Designing an antibody against a LuxR family regulator

A tryptophan on a helix, near both acidic and basic side chains, is the landmark of this site on a LuxR family transcriptional regulator from Trinickia. The binder is an antibody Fv. All structures and effects on binding here are a model's predictions, presumably reasonable, but not measurements.

Target sequence: MSNSNEPYRGVSFPPRDADIHVEMANEPPAAFTPLTDREFMVLDWLKEGKTNWEIAAILGISERTVKFHVANIRSKLSASSRSHAVALAYSHNLIKR

Starting Fv: VH: EVQLVESGGGLVQPGGSLRLSCAASGFTDNDFPMSWVRQAPGKGLEWVATIDEDGESKYYLDSVKGRFTISRDSSKNTLYLQMNSLRAEDTAVYYCAPLKDGTFAYWGQGTLVTVSS VL: DIQMTQSPSSLSASVGDRVTITCKASQNIYNLVAWYQQKPGKAPKTLIYLASNLQTGVPSRFSGSGSGTDFTLTISSLQPEDFATYFCLQSLSPSLTFGQGTKVEIK

Here is the predicted structure of the unmutated complex.
């Protein structure tokens, strides 16, 4: 597999049930659920418009596993759809180009 | 040991119907997409249909859409191809095969479908 | 659909020859190509998967190379049992497509 793209990392999202606002220095956002390395890989292909089948083929995993990762990405980003998830990823600088 | 046994082929008139079966053993069929591939006499290989691991997505060759239905019964580890409105150009040996790592590593012996008046 | 253009359609070769068969994809398919051998009256047999991986039990005289759009199957020293038809397959799209085949015949 010749995939040279690397997803951006380092942005944490608040948990859905996050507590009240805390100080920036020890912010619970550090406990937010960031995307995993595999989720970043899936997200990068979602940005390219690839289907679950294509992503599964490229990454060498099952389509069932891709569906699982897409659902997790949507949940972590609070996205209502695949395209909404990509838009949110751009706005949070999780993906480049 | 992986084994795939296709059955249900035969001679049928144009407009007729057949149901092909593929009994699988040596692996669980819902671990992989399953496909039907056909080969007309003296011709190359042609993909016909695929059903994904959980049965939610089905993909068809354009010329068979609306006429053929791929399905599986995981309790029997069996793949099916229901073929309706058969045409002379559907004449072929039909193989079933799981898709793993971008390839059909295992093939059955095939079942012959002949569509002739 | 992704087209797989296989070349040549046929070739004549002698035992011991180096044989090269190519497939060109109409778009980038990464390494998602497989190669098959088929003898008359038999089911196809997998030779190569994911462009360059040798299937278990396939002799090492078979090799695959390429990525993107251009892919090659090579038989380093043709043996009598290698006279057969060879097909490539792309698996990036769920609308799977084979090349049209290359018949390798005795010279």
């Amino acid at each position: 597999m010749s995939n040279s793209n690397e997803p951006y990392r380092g942005v944490s999202f608040p948990p859905r049930d996050a507590d009240i606002h805390v100080e920036m220095a020890n912010e619970p956002p550090a406990a937010f659920t960031p995307l995993t390395d595999r989720e970043f890989m899936v997200l990068d292909w979602l940005k390219e418009g690839k289907t679950n089948w294509e992503i599964a083929a490229i990454l060498g995993i099952s389509e069932r596993t891709v569906k699982f990762h897409v659902a997790n990405i949507r949940s972590k980003l609070s996205a209502s759809s695949r395209s909404h998830a990509v838009a949110l990823a751009y706005s949070h600088n999780l993906i480049k180009r | 040991e992986v084994q795939l046994v296709e059955s249900g082929g035969g001679l049928v008139q144009p407009g007729g119907s057949l149901r092909l079966s593929c009994a699988a053993s040596g692996f669980t069929d819902n671990d992989f997409p399953m496909s039907w591939v056909r080969q007309a006499p003296g011709k190359g290989l042609e993909w016909v249909a695929t059903i994904d691991e959980d049965g939610e997505s089905k993909y068809y060759l354009d010329s068979v859409k609306g006429r053929f239905t791929i399905s599986r019964d995981s309790s029997k580890n069996t793949l099916y191809l229901q073929m309706n409105s058969l045409r002379a150009e559907d004449t072929a040996v039909y193989y079933c095969a799981p898709l793993k790592d971008g390839t059909f590593a295992y093939w059955g012996q095939g079942t012959l479908v002949t569509v002739s008046s | 659909d992704i087209q797989m253009t296989q070349s040549p359609s046929s070739l004549s070769a002698s035992v011991g020859d180096r044989v090269t068969i190519t497939c060109k994809a109409s778009q980038n398919i990464y390494n998602l190509v497989a190669w098959y051998q088929q003898k008359p009256g038999k089911a196809p047999k997998t030779l190569i998967y994911l462009a360059s991986n040798l299937q278990t039990g396939v002799p090492s005289r078979f090799s695959g190379s390429g990525s993107g759009t251009d892919f090659t199957l090579t038989i380093s020293s043709l043996q009598p049992e290698d006279f057969a038809t060879y097909f490539c397959l792309q698996s990036l799209s769920p609308s799977l497509t084979f090349g049209q085949g290359t018949k390798v015949e005795i010279k």

Heavy and light chain residues carry the prefixes H: and L: and are numbered sequentially along each chain, while target residues have no prefix. At the start, H:T50, H:Y59, H:L99 and L:P94 surround the tryptophan, W53. Light chain loops cover W45, A57 and I58, and an acidic CDR-H2 faces E63 and K67.

What does S to R at position L:93, in CDR-L3, do to the starting design? It is predicted to be advantageous. The serine only grazes W53, whereas the arginine lies against E54 and forms a salt bridge with it, a likely source of the gain. Elsewhere, H:S57 gains a hydrogen bond to K67 and L:L96 settles against W53. The substitution is carried forward.

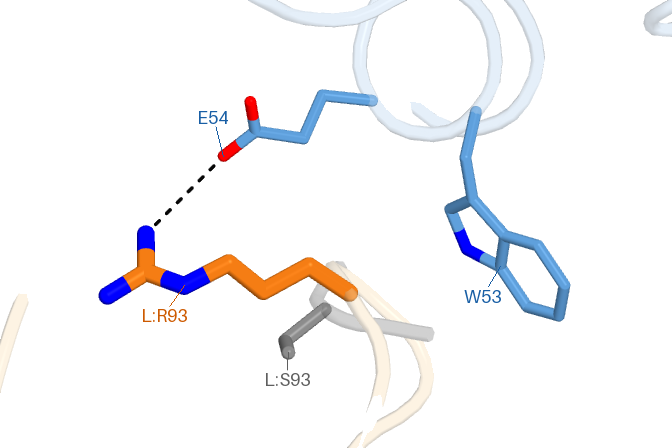
S to R at position L:93 beside target W53 and E54, with the old side chain gray, the new one orange and the target's residues blue. Here and below, any dashes link polar atoms that lie close in one sampled model; the text counts only contacts that most of the models share.

How does L to H at position L:96, in the same loop, fare? It underperforms badly in silico and is dropped. The leucine rests against W53, but with histidine the model cannot place the antibody reliably. A polar ring may suit this hydrophobic spot poorly.

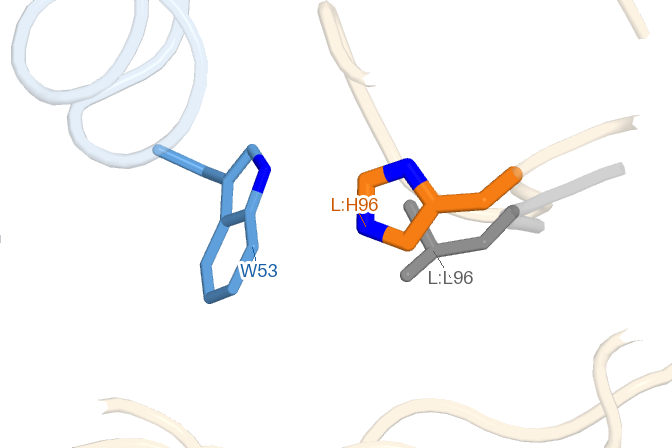
L to H at position L:96, with target W53.

What comes of L to Y at position L:50, in CDR-L2? The design is a poorer predicted binder and is set aside. The leucine has no lasting contact with the target, and the tyrosine only brushes G60. The ring finds little to do here, though the contacts do not explain the loss.

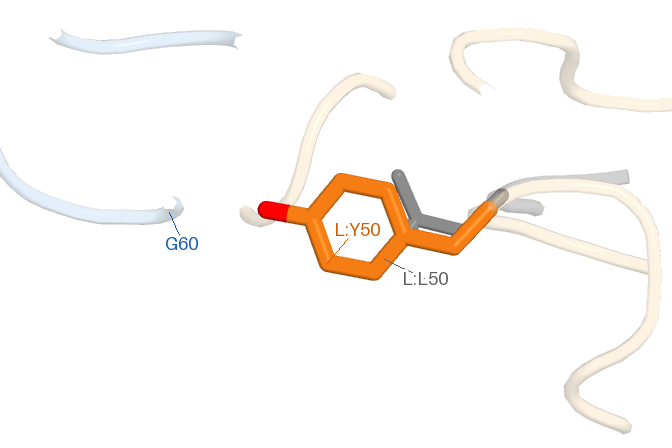
L to Y at position L:50, with target G60.

And L to P at position L:92, in CDR-L3? This is predicted to be very damaging, so the leucine stays. It lies against E54 and I58 while its backbone hydrogen-bonds to W53. The proline design has no dependable binding mode, perhaps because proline both shortens the side chain and constrains that backbone.

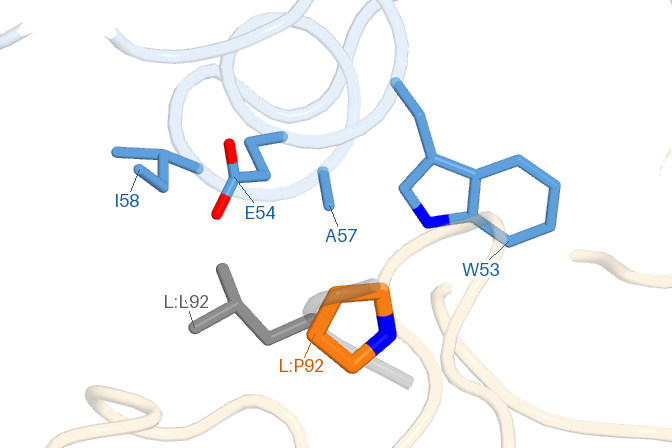
L to P at position L:92, overlaid on the earlier pose with target W53, E54, A57 and I58.

What is the effect of Y to L at position L:30, in CDR-L1? The design is a much poorer predicted binder and is not kept. Tyrosine spans W45 and I58, but leucine reaches only I58, suggesting that the patch needs the longer, flat ring. L:R93 also ends up near the like-charged K50, and a new hydrogen bond from H:S57 to E63 does not compensate.

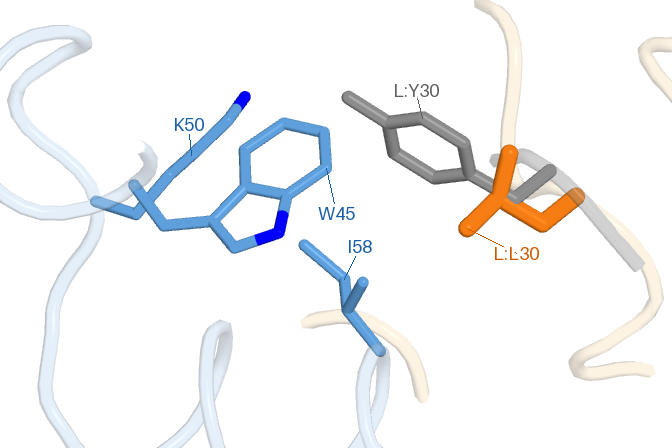
Y to L at position L:30, with target W45, K50 and I58.

What happens with D to T at position H:52 in CDR-H2, N to D at L:31 in CDR-L1, L to Y at L:50 and R back to S at L:93? Together they outperform the best design so far in silico, and all are carried forward. H:T52 rests on W53, giving up the aspartate's salt bridge to K67 but also its repulsion with E63. Where their predecessors had no stable contact, L:D31 forms a salt bridge with R9 and L:Y50 lies against it. The bridge from L:93 to E54 goes, as do the contacts gained with it, while H:P33 meets W53. No substitution can take sole credit, but the tyrosine that underperformed alone now has a partner.

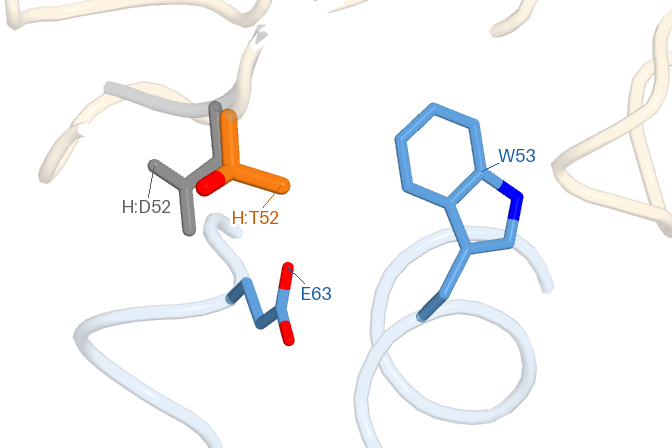
D to T at position H:52, with target W53 and E63 and the old binder overlaid on the new pose.

How about D to N at position H:31 in CDR-H1, Y to N at H:59 in CDR-H2, L to A at L:32 in CDR-L1 and L to F at L:96? The set is predicted to be very harmful and is discarded. No trustworthy pose emerges. Beforehand, H:Y59 leans on W53 and L:L32 covers A57 and I58, while L:L96 only skims W53 and H:D31 has no regular partner. Lost hydrophobic packing is a plausible cause, but blame cannot be assigned.

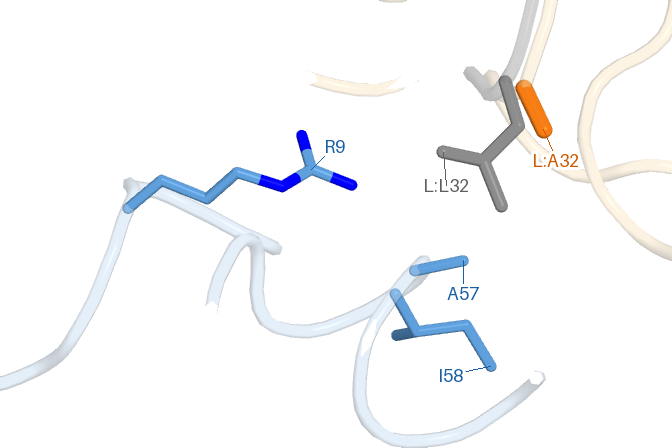
L to A at position L:32, overlaid on the earlier pose with target R9, A57 and I58.

What does L to N at position L:92 do? It underperforms in silico, and leucine is retained. Asparagine is similar in size but polar, and it keeps only faint contact with W53, E54 and I58, without the backbone hydrogen bond. Leucine's nonpolar surface probably holds the loop against the helix.

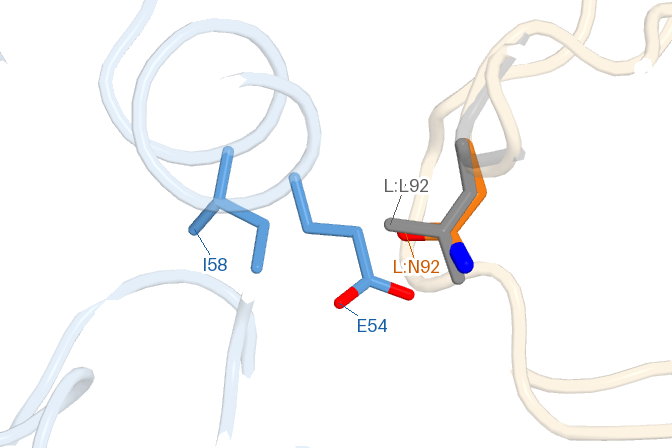
L to N at position L:92, with target E54 and I58 and the old binder overlaid on the new pose.

What follows from N to Y at position H:30 in CDR-H1, D to E at H:54 in CDR-H2, Y to F at L:50 and P to A at L:94 in CDR-L3? The combination is predicted to be tolerated, with no clear gain, and is not adopted. H:30 loses its backbone hydrogen bond to R64, and H:54 switches its salt bridge from K67 to R64. L:F50 still lies against R9, and L:A94 against W53. H:T52 and H:E53 lose contacts while H:S57 and H:Y59 gain hydrogen bonds, so gains and losses may cancel.

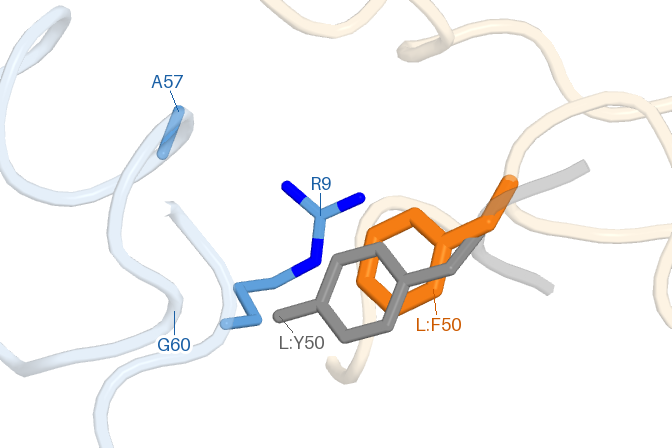
Y to F at position L:50, with target R9, A57 and G60.

How does E to Y at position H:53, in CDR-H2, turn out? It is predicted to be helpful and is carried forward. The glutamate hydrogen-bonds to the backbone of E63 but brings like charges together. Tyrosine lies against both E63 and R64, and H:D31 gains a salt bridge to R64. Relieved repulsion and broader packing probably outweigh the lost hydrogen bond, along with the lost contacts of H:Y59 with W53 and L:Y30 with K50.

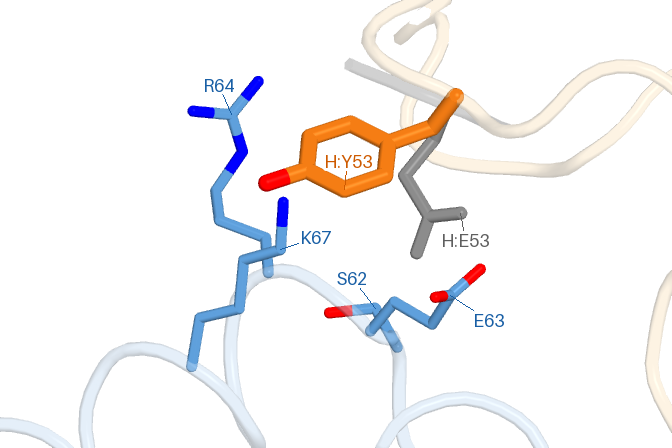
E to Y at position H:53, with target S62, E63, R64 and K67.

And Y to D at position L:50? The design falls far behind in silico, so the tyrosine remains. An acid might seem a natural partner for R9, yet aspartate makes no sustained contact where the ring lay against it. L:D31 also loses its bridge to R9, and both it and L:Y30 leave F13. In this setting, the ring appears to help hold the target's N-terminal loop in place.

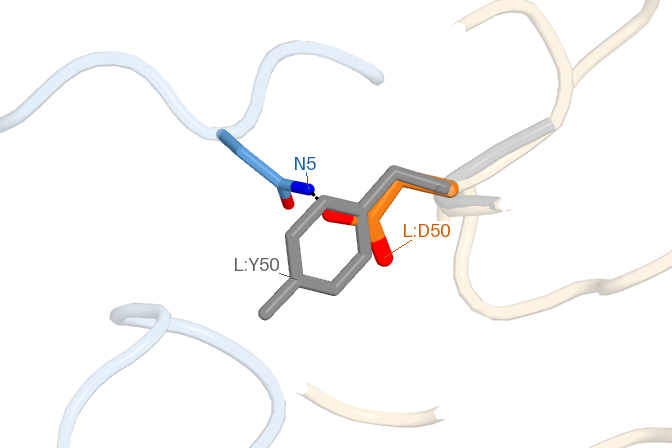
Y to D at position L:50, with target N5 and the old binder overlaid on the new pose.

What results from T to D at position H:52, Y to E at H:53, Y to L at L:50 and L to Y at L:92? This is a far poorer predicted binder and is rejected. Its placement on the target is uncertain. It restores acids near E63, where H:Y53 packs and H:T52 makes light contact, removes the ring from R9, and replaces the leucine on E54 and I58 with something bulkier. Any of these could contribute.

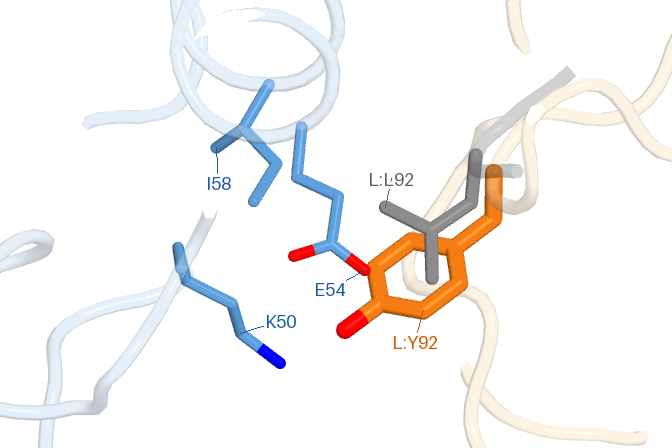
L to Y at position L:92, overlaid on the earlier pose with target K50, E54 and I58.

What does S to F at position L:91, in CDR-L3, bring? It is predicted to be harmless but no real improvement, and serine is kept. The hydrogen bond to W53 survives, as it comes from the backbone. The ring adds contact with A57, and L:Y50 bonds to that residue's backbone, but L:Y30 and L:D31 lose F13, which may offset the gain.

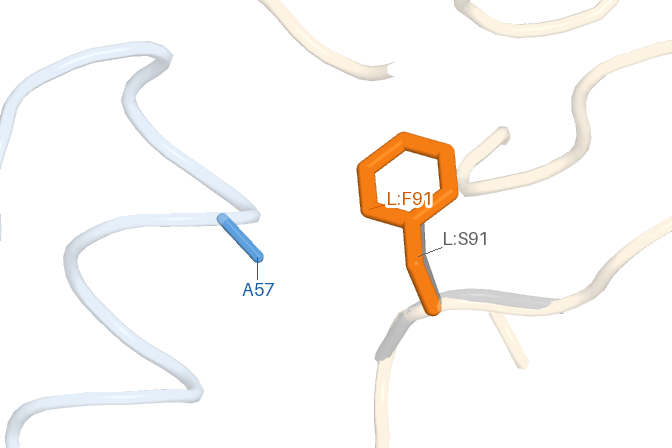
S to F at position L:91, with target A57.

What about Y to L at position H:53, D to S at H:54, Y to V at L:50 and P to R at L:94? The group is predicted to be severely damaging and is left behind. The model settles on no convincing complex. Gone are the rings against E63, R64 and R9 and the acid paired with K67, while a long, charged side chain replaces the proline on W53. Their separate effects are unknown.

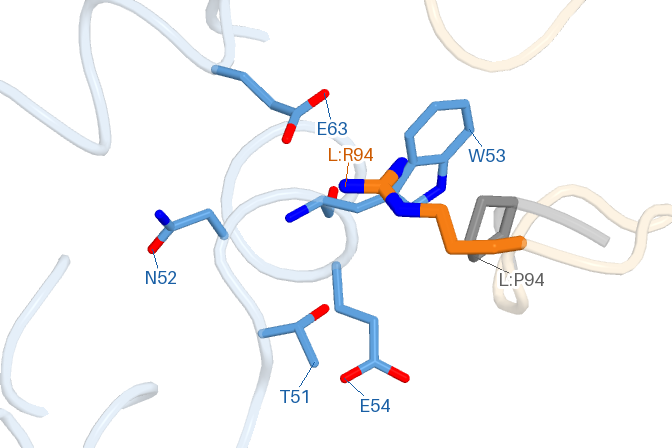
P to R at position L:94, overlaid on the earlier pose with target T51, N52, W53, E54 and E63.

How does L to F at position L:32 fare? It underperforms by a wide margin in silico and is not taken up. Leucine fits against A57 and I58, whereas phenylalanine leaves the pose unresolved. The space may be too tight for a ring.

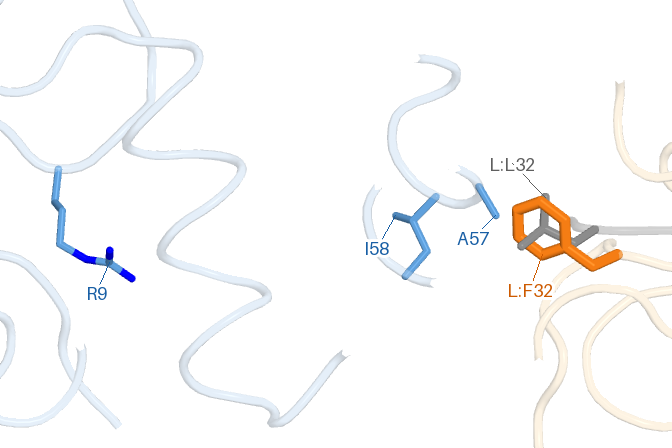
L to F at position L:32, overlaid on the earlier pose with target R9, A57 and I58.

The best design overall differs from the start by D to T at H:52, E to Y at H:53, N to D at L:31 and L to Y at L:50. It is a far better predicted binder than the starting Fv, with a confidently modelled interface.

Final Fv: VH: EVQLVESGGGLVQPGGSLRLSCAASGFTDNDFPMSWVRQAPGKGLEWVATITYDGESKYYLDSVKGRFTISRDSSKNTLYLQMNSLRAEDTAVYYCAPLKDGTFAYWGQGTLVTVSS VL: DIQMTQSPSSLSASVGDRVTITCKASQNIYDLVAWYQQKPGKAPKTLIYYASNLQTGVPSRFSGSGSGTDFTLTISSLQPEDFATYFCLQSLSPSLTFGQGTKVEIK

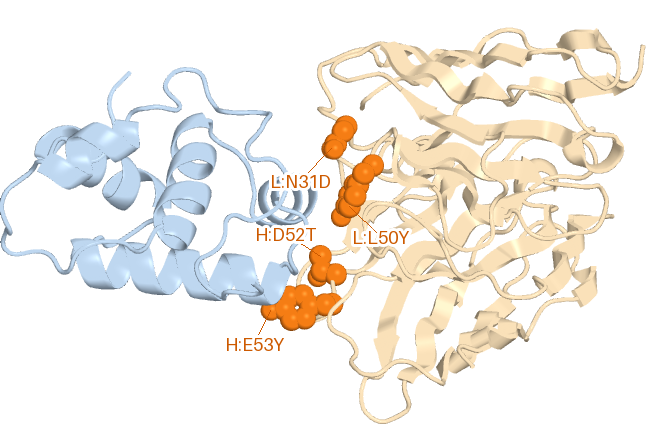
The whole final complex, with the target pale blue, the binder pale orange and the side chains that differ from the start as orange spheres.

The predictions favor enclosing W53 with the uncharged H:P33, H:T50, H:L99 and L:P94, supported by backbone hydrogen bonds from L:91 and L:92. Around I58, they favor leucines at L:32 and L:92 and a tyrosine at L:30 that also reaches W45, F13 and K50. At the edges, they favor aromatic rings alongside arginines, with an acid nearby: L:Y50 and L:D31 at R9, and H:Y53 and H:D31 at R64. The acids H:D54 and H:E56 pair with K67.

The predictions argue against an acid at H:53 facing E63, aspartate at L:50, leucine at L:30, phenylalanine at L:32, proline or asparagine at L:92, and histidine at L:96. They leave more freedom at L:91, where the bond to W53 depends on the backbone.